# Fitting a nanobody to RimP

A valine sits in a loop just past the end of a strand, a small hydrophobic knob with a glutamate close by on either side. It belongs to our target, ribosome maturation factor RimP from Planctomycetota.

Target sequence: MKLRDDFLQELNAVLGQAKQQVCVSDGLRIVKCQVLQCDPLGAAVRDLVLETVELAAADIAKLETASKSLCGRVTYLLEPISPIEIDSTGCVVQMRSSPPHKDDNGLKYYELTLRQGGSVSLVRYEKQPGNSRLPVPATLTHEVLGRLVEDFSVAVDEVLSS

Starting nanobody: EVQLLESGGGEVQPGGSLRLSCAASGFTFSLFWMSWYRQAPGKQREWVSTINYNGGTLYAESVKGRFTISRDNAKNTLYLQMSSLRAEDTAVYYCAAYRFSSEYDSDGNPIYYLYWGQGTLVTVKP

Co-folded model of the target and the binder:
């Protein structure tokens, strides 16, 4: 897949560098993220998103169908992903780790979002009791990041074909 | 204050052409995906075309080959060049702007922006 390969090439281009933005495009789809640190084993990233004009005409039913497929394909993260909320007014579907990961800093989980207009995104959150959740860096291998880019693209393809 | 102000609508004969403009203010235009939508009398608003901030374009099947979307980031203006107009193109045309901001609210939710213009009427005479 061209978009996945270009993204991985840009990750390799920032090896050993901190606080870089990676952005690749195939003309209609743009994949971007903030790369906080990157080495040959993996990268700490924030705000991984695929943006595309192709979701401009999507409705909530198509987003919901694609979200279920995305959750079934994304089996390689630490926690399984399940749909948790459909916002028909905002035309947004949220998917989240279930169960969340627990460590010394509290609960951590992924949240993926499909939005009309349009984007597919992944954010890692940390939640401590009594506090609002905070977005935190996701530390992922290059392979997992490549799979996410591919699966985000497939989710868009499924919205378009449904 | 955010504003999207459409202009260039009017009456035209079948087969004719019009160029719509959408003047934007109150936000950083170059960061936004820009779209045209239209609403014919008695129908739901339908998507027409979108142009991303990198210049990628997509069109509804009903307008492919006849309409061209473009943007001028220096003038904060979105355009729709319409040609080979048909009676079914009669509608109010709306400009829309969308951005995923990469910022977060106090609840940790991502912030996105969606703005709409007031519309400009295009009438294709029978």
């Amino acid at each position: 897949m061209k978009l996945r390969d270009d993204f991985l090439q840009e990750l390799n281009a920032v090896l050993g560098q901190a606080k870089q933005q990676v952005c690749v495009s195939d003309g209609l789809r743009i994949v971007k993220c903030q790369v906080l640190q990157c080495d040959p084993l993996g990268a700490a990233v924030r705000d991984l998103v695929l943006e595309t004009v192709e979701l401009a005409a999507a409705d909530i039913a198509k987003l919901e169908t694609a979200s279920k497929s995305l959750c079934g394909r994304v089996t390689y993260l630490l926690e399984p992903i399940s749909p948790i909320e459909i916002d028909s007014t905002g035309c947004v579907v949220q998917m989240r780790s279930s169960p969340p990961h627990k460590d010394d800093n509290g609960l951590k989980y992924y949240e993926l979002t499909l939005r009309q207009g349009g984007s597919v995104s992944l954010v890692r959150y940390e939640k401590q009791p009594g506090n609002s959740r905070l977005p935190v860096p996701a530390t992922l291998t290059h392979e997992v990041l490549g799979r996410l880019v591919e699966d985000f693209s497939v989710a868009v393809d499924e919205v378009l074909s449904s | 204050e955010v504003q999207l102000l459409e202009s260039g609508g009017g009456e035209v004969q079948p087969g004719g052409s019009l160029r719509l403009s959408c003047a934007a203010s109150g936000f950083t235009f170059s960061l936004f995906w820009m779209s045209w939508y239209r609403q014919a009398p008695g129908k739901q608003r339908e998507w027409v075309s979108t142009i991303n901030y990198n210049g990628g374009t997509l069109y509804a099947e009903s307008v492919k080959g006849r309409f061209t979307i473009s943007r001028d980031n220096a003038k904060n203006t979105l355009y729709l060049q319409m040609s080979s107009l048909r009676a079914e193109d009669t509608a109010v045309y709306y400009c829309a702007a969308y951005r995923f901001s990469s910022e977060y609210d106090s609840d940790g939710n991502p912030i996105y922006y969606l703005y709409w213009g007031q519309g400009t009427l295009v009438t294709v005479k029978p």

Structures and binding effects here are all computed rather than measured, each verdict resting on how a structure prediction model rates the interface. Each design makes one edit to the template, meaning the best design so far. Numbering is sequential along each chain rather than by an antibody scheme, and our valine is target Val53.

## 1. p.Trp33Gln

The CDR1 tryptophan becomes a polar glutamine; its contacts are unknown because the starting nanobody has no reliable docked position. This design scores below the template. It cannot be placed reliably either, so there is no structural explanation.

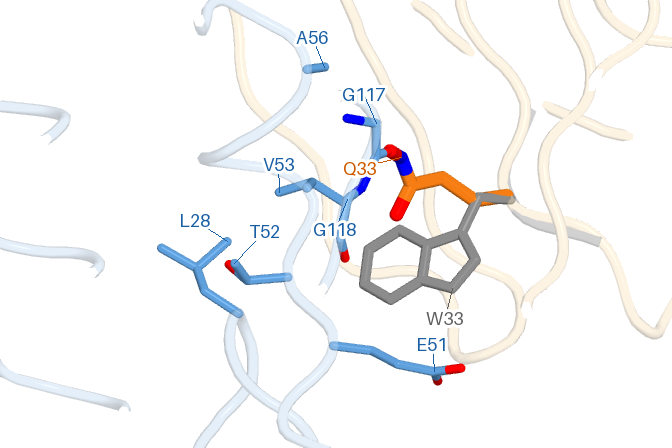
The p.Trp33Gln edit, with the old side chain gray, the new one orange, and target residues including Glu51, Thr52 and Val53 blue. Dashes in these pictures mark polar contacts in a single prediction; the description keeps to bonds found in a majority of the models.

## 2. p.Gly108Asp

A CDR3 glycine, its partners likewise unknown, acquires an acidic side chain. The predicted effect is negative, and the docking stays uncertain. Possibly the loop needs glycine's backbone freedom.

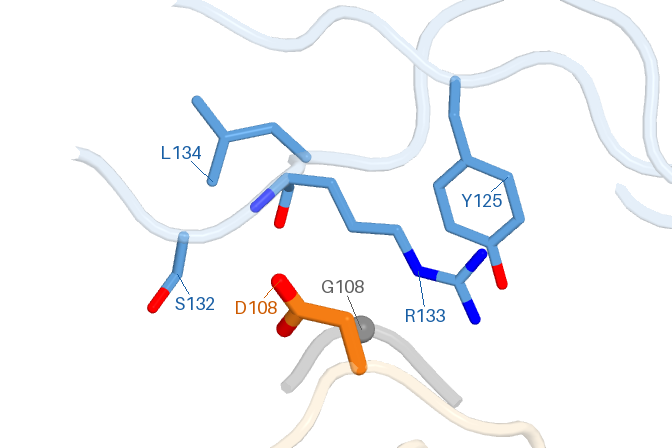
The p.Gly108Asp edit near target Tyr125, Ser132 and Arg133.

## 3. p.Tyr104Ile

With no contacts yet to read, a CDR3 tyrosine gives way to isoleucine. The design ranks worse. Its placement remains unresolved, so we can only suspect that the ring or its hydroxyl is useful.

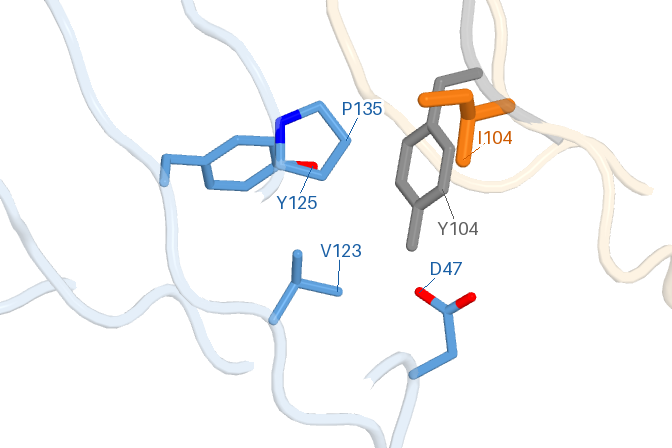
The p.Tyr104Ile edit with target Asp47, Val123 and Pro135.

## 4. p.Trp33Phe

The CDR1 tryptophan, still without defined contacts, shrinks to a single ring. This design scores above the template and replaces it. The nanobody now docks convincingly, with Phe33 against target Glu51, Thr52 and Val53. The smaller ring probably fits where indole is too bulky.

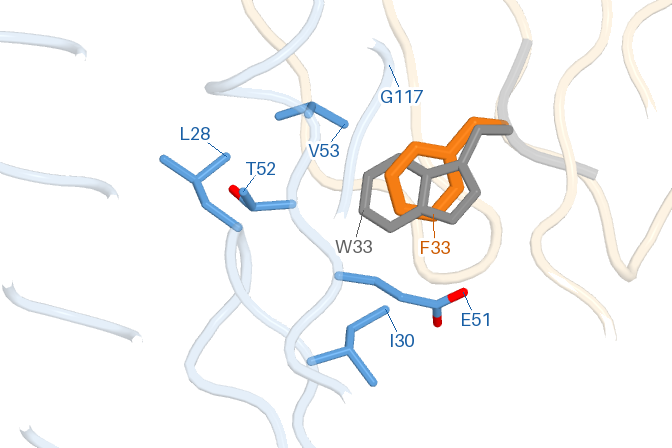
The p.Trp33Phe edit beside target Glu51, Thr52 and Val53.

## 5. p.Phe33Leu

Leucine replaces the ring lying on target Glu51, Thr52 and Val53. The nanobody is predicted to bind worse, and its position becomes uncertain again. Hydrophobicity alone seems insufficient; a flat aromatic face may matter.

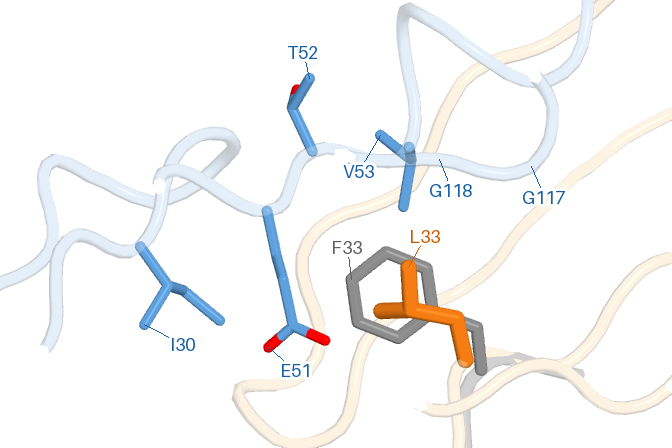
The p.Phe33Leu edit with target Ile30, Glu51 and Val53.

## 6. p.Tyr53Phe

The binder's Tyr53, in CDR2, rests on target Ile30 and hydrogen-bonds to target Glu51. Removing its hydroxyl gives a design inferior by the score, with no dependable docking. The lost bond is a tempting explanation, but one edit cannot establish it.

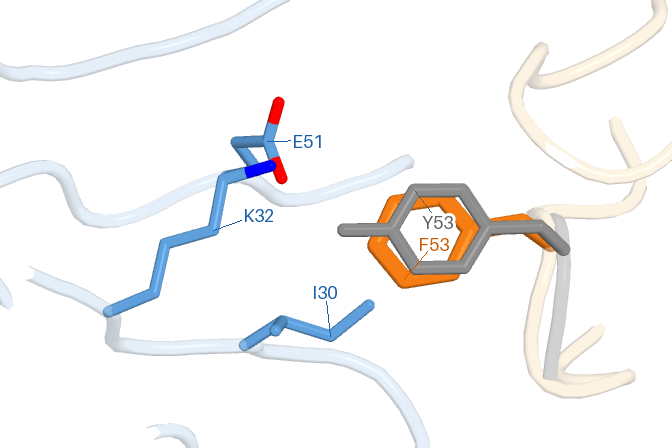
The p.Tyr53Phe edit overlaid on the template's pose, near target Ile30, Lys32 and Glu51.

## 7. p.Asn52Thr

Threonine replaces the CDR2 asparagine that hydrogen-bonds to the backbone of target Gly27 and leans on target Val53. The result ranks worse and has no settled orientation. Threonine is shorter and branched, so it may fail to reach that backbone.

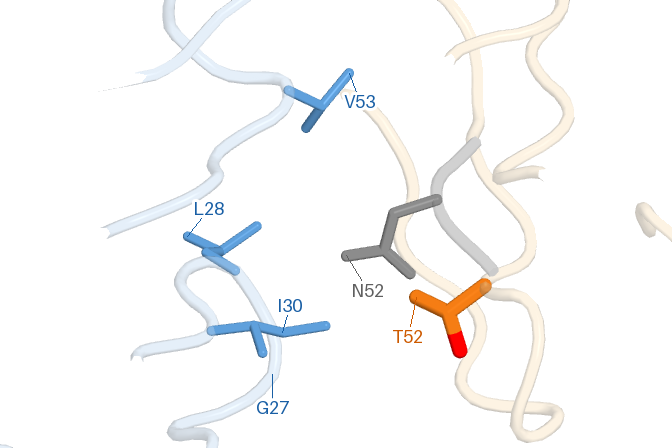
The p.Asn52Thr edit beside target Gly27, Ile30 and Val53.

## 8. p.Tyr98Phe

In CDR3, Tyr98 lies against target Arg115, Gly117 and Gly118. Without its hydroxyl, the design scores about level with the template, which stays. The ring keeps all three contacts and binder Phe33 adds target Ile30, so the hydroxyl looks dispensable in this setting.

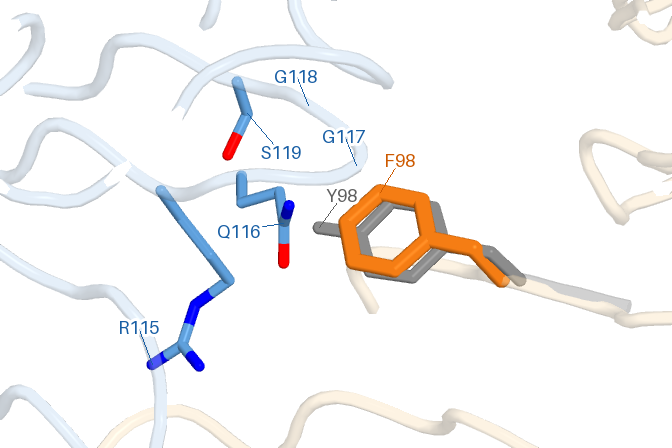
The p.Tyr98Phe edit with target Arg115, Gly117 and Gly118.

## 9. p.Tyr53Met

Methionine takes the place of the tyrosine touching target Ile30 and Glu51. The rank is essentially unchanged, and the template keeps tyrosine. Met53 holds target Ile30 without the hydrogen bond, and binder Phe33 also reaches that isoleucine, while binder Asn52 loses target Val53 and binder Tyr98 loses target Arg115. The bond is therefore apparently optional; perhaps flexible methionine adjusts in a way phenylalanine cannot.

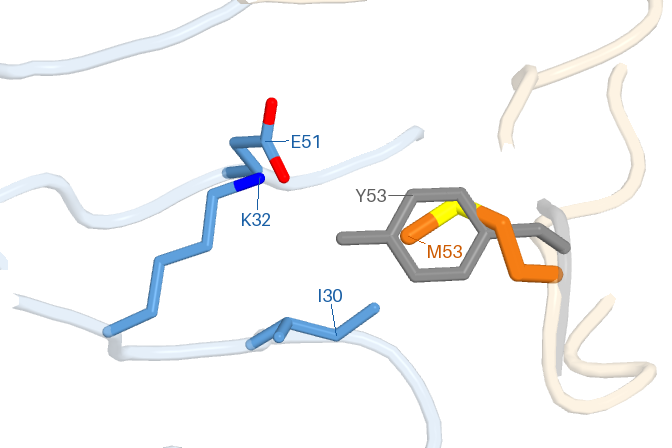
The p.Tyr53Met edit near target Ile30, Lys32 and Glu51.

## 10. p.Thr57Ala

CDR2's Thr57, which only grazes target Leu28, is trimmed to alanine. The design is predicted to bind far better and becomes the template. Ala57 brushes target Leu28 and Val53, and binder Asn52 gains packing against target Ile30. These small changes hardly explain so large an effect, though removing a branched side chain may let the loop settle.

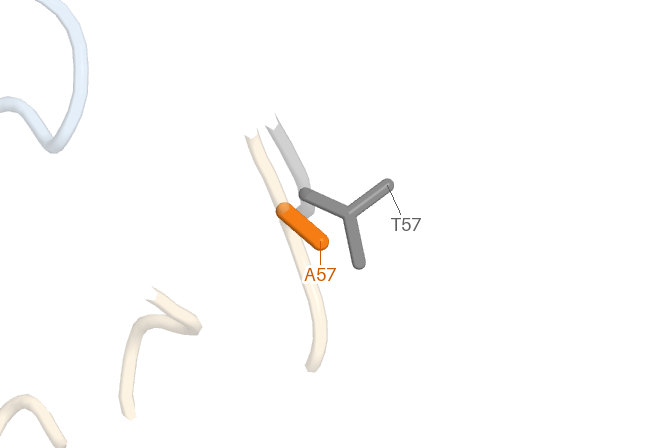
The p.Thr57Ala edit, with no target residue close enough to draw.

## 11. p.Phe33Ile

The ring covering target Glu51, Thr52 and Val53 becomes isoleucine. This design scores far below the template. Ile33 merely skims target Val53 and Gly117. Binder Tyr37 gains a hydrogen bond to the backbone of target Ala56, and binder Tyr98 picks up target Gly118, but neither appears to compensate. As with leucine, a branched aliphatic group seems a poor substitute for the ring.

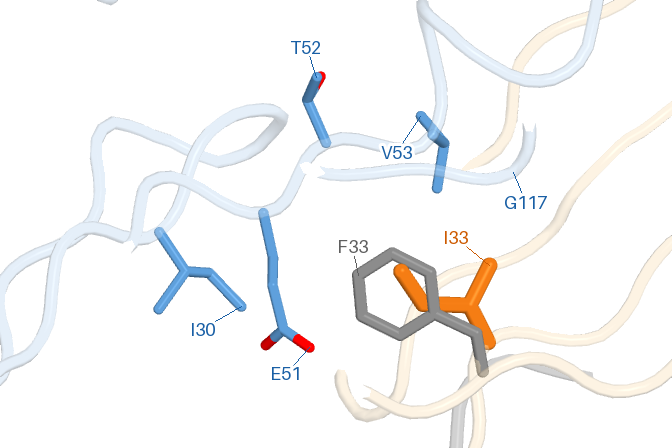
The p.Phe33Ile edit beside target Glu51, Val53 and Gly117.

## 12. p.Tyr98Phe

Binder Tyr98, now against target Arg115 and Gly117, again loses its hydroxyl, this time with Ala57 present. The predicted effect is negative. Phe98 retains only a glancing contact with target Gly117. Since the same edit is neutral in design 8, the hydroxyl's value probably depends on exactly how the nanobody sits.

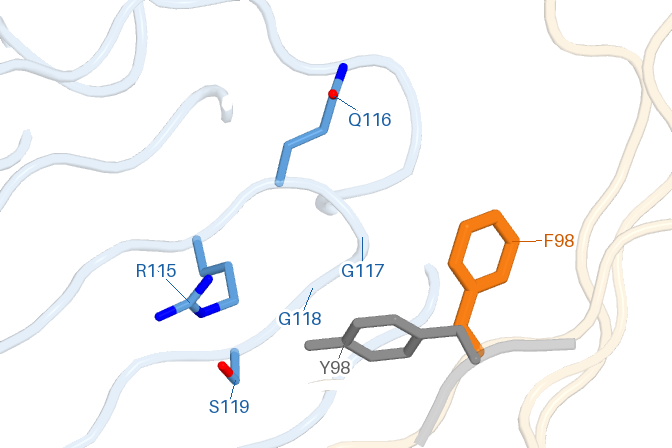
The p.Tyr98Phe edit near target Arg115, Gln116 and Gly117.

## 13. p.Tyr112Gln

Glutamine replaces a CDR3 tyrosine that also rests on target Arg115. By the score, the design is inferior. Gln112 still meets the arginine, but binder Tyr98 no longer does. Aromatic rings pair well with arginine's flat, charged end, so Tyr112 may help hold it in position.

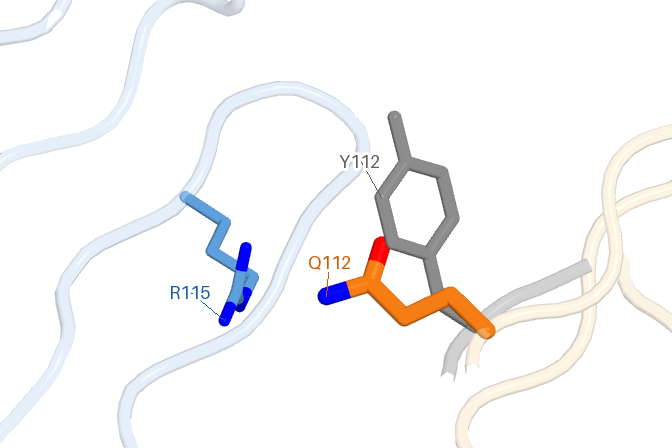
The p.Tyr112Gln edit beside target Arg115.

## 14. p.Leu58Ala

Leu58 of CDR2, spanning target Val53 and Glu54, is cut back to alanine. The design ranks about the same and is not carried forward. Ala58 keeps only the valine, and binder Tyr98 loses target Arg115, suggesting that neither lost contact is decisive.

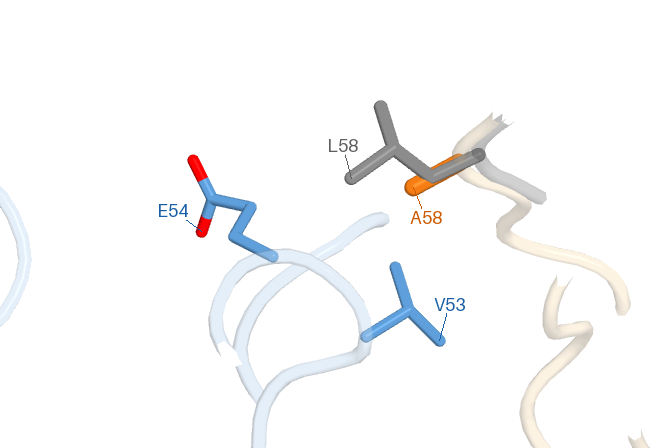
The p.Leu58Ala edit with target Val53 and Glu54.

## 15. p.Phe100Tyr

A hydroxyl is added to the CDR3 phenylalanine sitting on target Val49. This design ranks better and takes over as the template. Tyr100 stays on the valine while contacts shift along the loop. Binder Ser102 gains a hydrogen bond to target Asp47, binder Tyr104 moves its packing from target Asp47 to Arg46, and the backbone of binder Ser106 loses its bond to target Ser132. The benefit may thus come indirectly, from reseating CDR3.

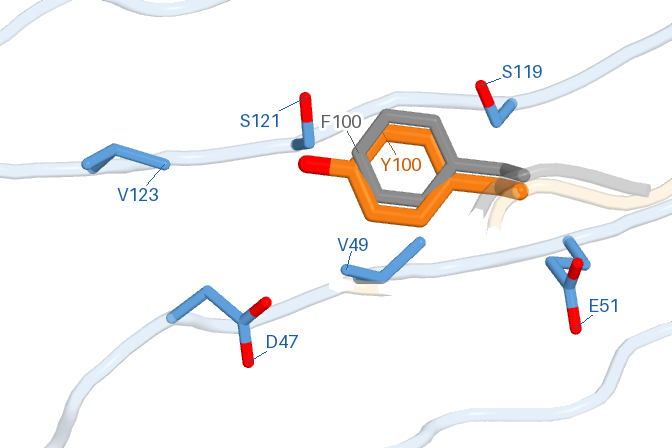
The p.Phe100Tyr edit among target Asp47, Val49 and Ser121.

## 16. p.Ile51Met

Ile51 in CDR2, in marginal contact with target Val53, becomes methionine. Predicted binding is about the same, so isoleucine stays. Met51 touches the valine just as lightly, suggesting little direct contribution from either.

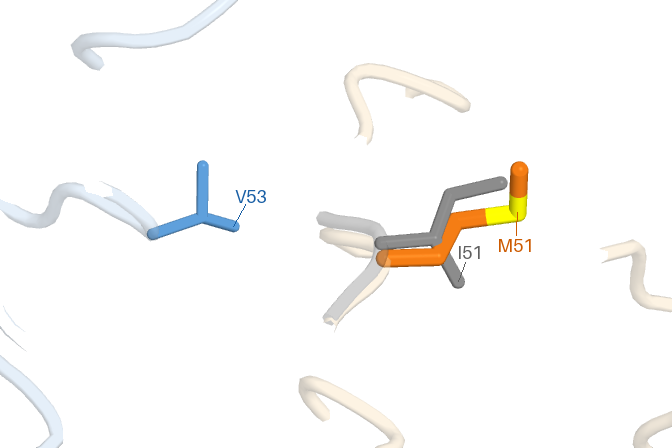
The p.Ile51Met edit near target Val53.

## 17. p.Ser102Pro

Proline replaces the CDR3 serine hydrogen-bonded to target Asp47. The design scores below the template. Pro102 makes only faint contact with target Gln34 and Asp47. It has no donor to offer the carboxylate and restricts the backbone, and either could explain the drop.

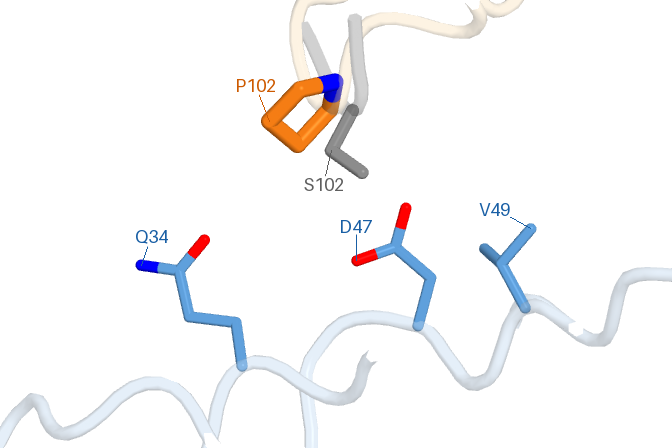
The p.Ser102Pro edit with target Gln34, Asp47 and Val49.

## 18. p.Ile51Tyr

Binder Ile51, still just brushing target Val53, becomes tyrosine. The predicted effect is strongly negative, and the complex loses its defined arrangement. This position usually faces into the nanobody's core, so a rigid, bulky ring may distort CDR2 where methionine can be accommodated.

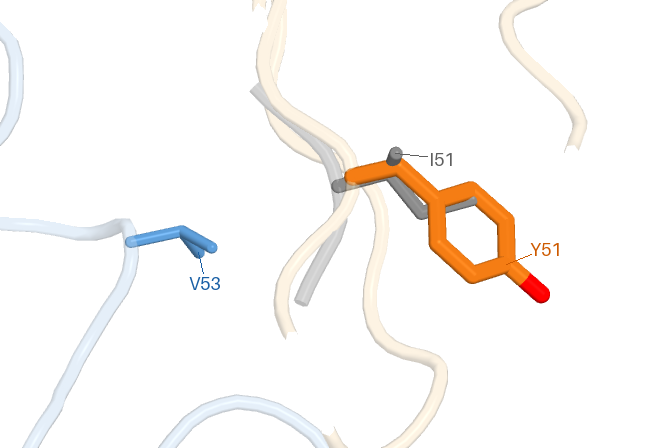
The p.Ile51Tyr edit overlaid on the template's pose, near target Val53.

## The best design and what RimP wants

Design 15 is the overall best, carrying p.Trp33Phe, p.Thr57Ala and p.Phe100Tyr. It ranks far better than the start, and its interface is confidently modelled.

Final sequence: EVQLLESGGGEVQPGGSLRLSCAASGFTFSLFFMSWYRQAPGKQREWVSTINYNGGALYAESVKGRFTISRDNAKNTLYLQMSSLRAEDTAVYYCAAYRYSSEYDSDGNPIYYLYWGQGTLVTVKP

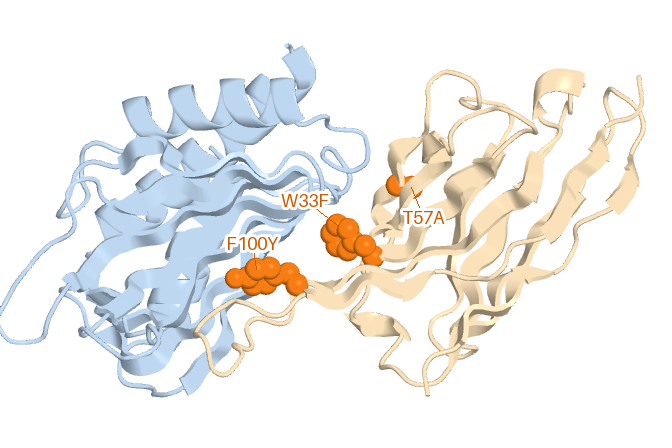
The whole final complex, with the target pale blue, the binder pale orange, and side chains that differ from the start as orange spheres.

The predictions favor a binder that surrounds target Val53 and Ile30. Phenylalanine is the best residue tried at binder position 33, touching both along with target Glu51 and Thr52. Binder Asn52 also touches both and bonds to the backbone of target Gly27. Binder position 53 accepts tyrosine or methionine, 57 strongly prefers alanine to threonine, and 58 tolerates shortening. In the framework, Thr50 meets target Val53 and Trp47 covers target Ala56 and Ala57, though no edit tests either.

In CDR3, the predictions favor tyrosines for packing: Tyr100 on target Val49, Tyr104 on target Arg46, Val123 and Pro135, and Tyr112 on target Arg115. Binder Ser102 and Tyr104 hydrogen-bond to target Asp47, while binder Asp107, the Gly108 backbone and Asn109 bond to target Ser132, Tyr125 and Arg133 respectively.

The binder choices they disfavor are glutamine, branched aliphatics or tryptophan at 33, tyrosine at 51, threonine at 52, phenylalanine at 53, proline at 102 and aspartate at 108. The tyrosines at 98, 104 and 112 are, on these predictions, best kept.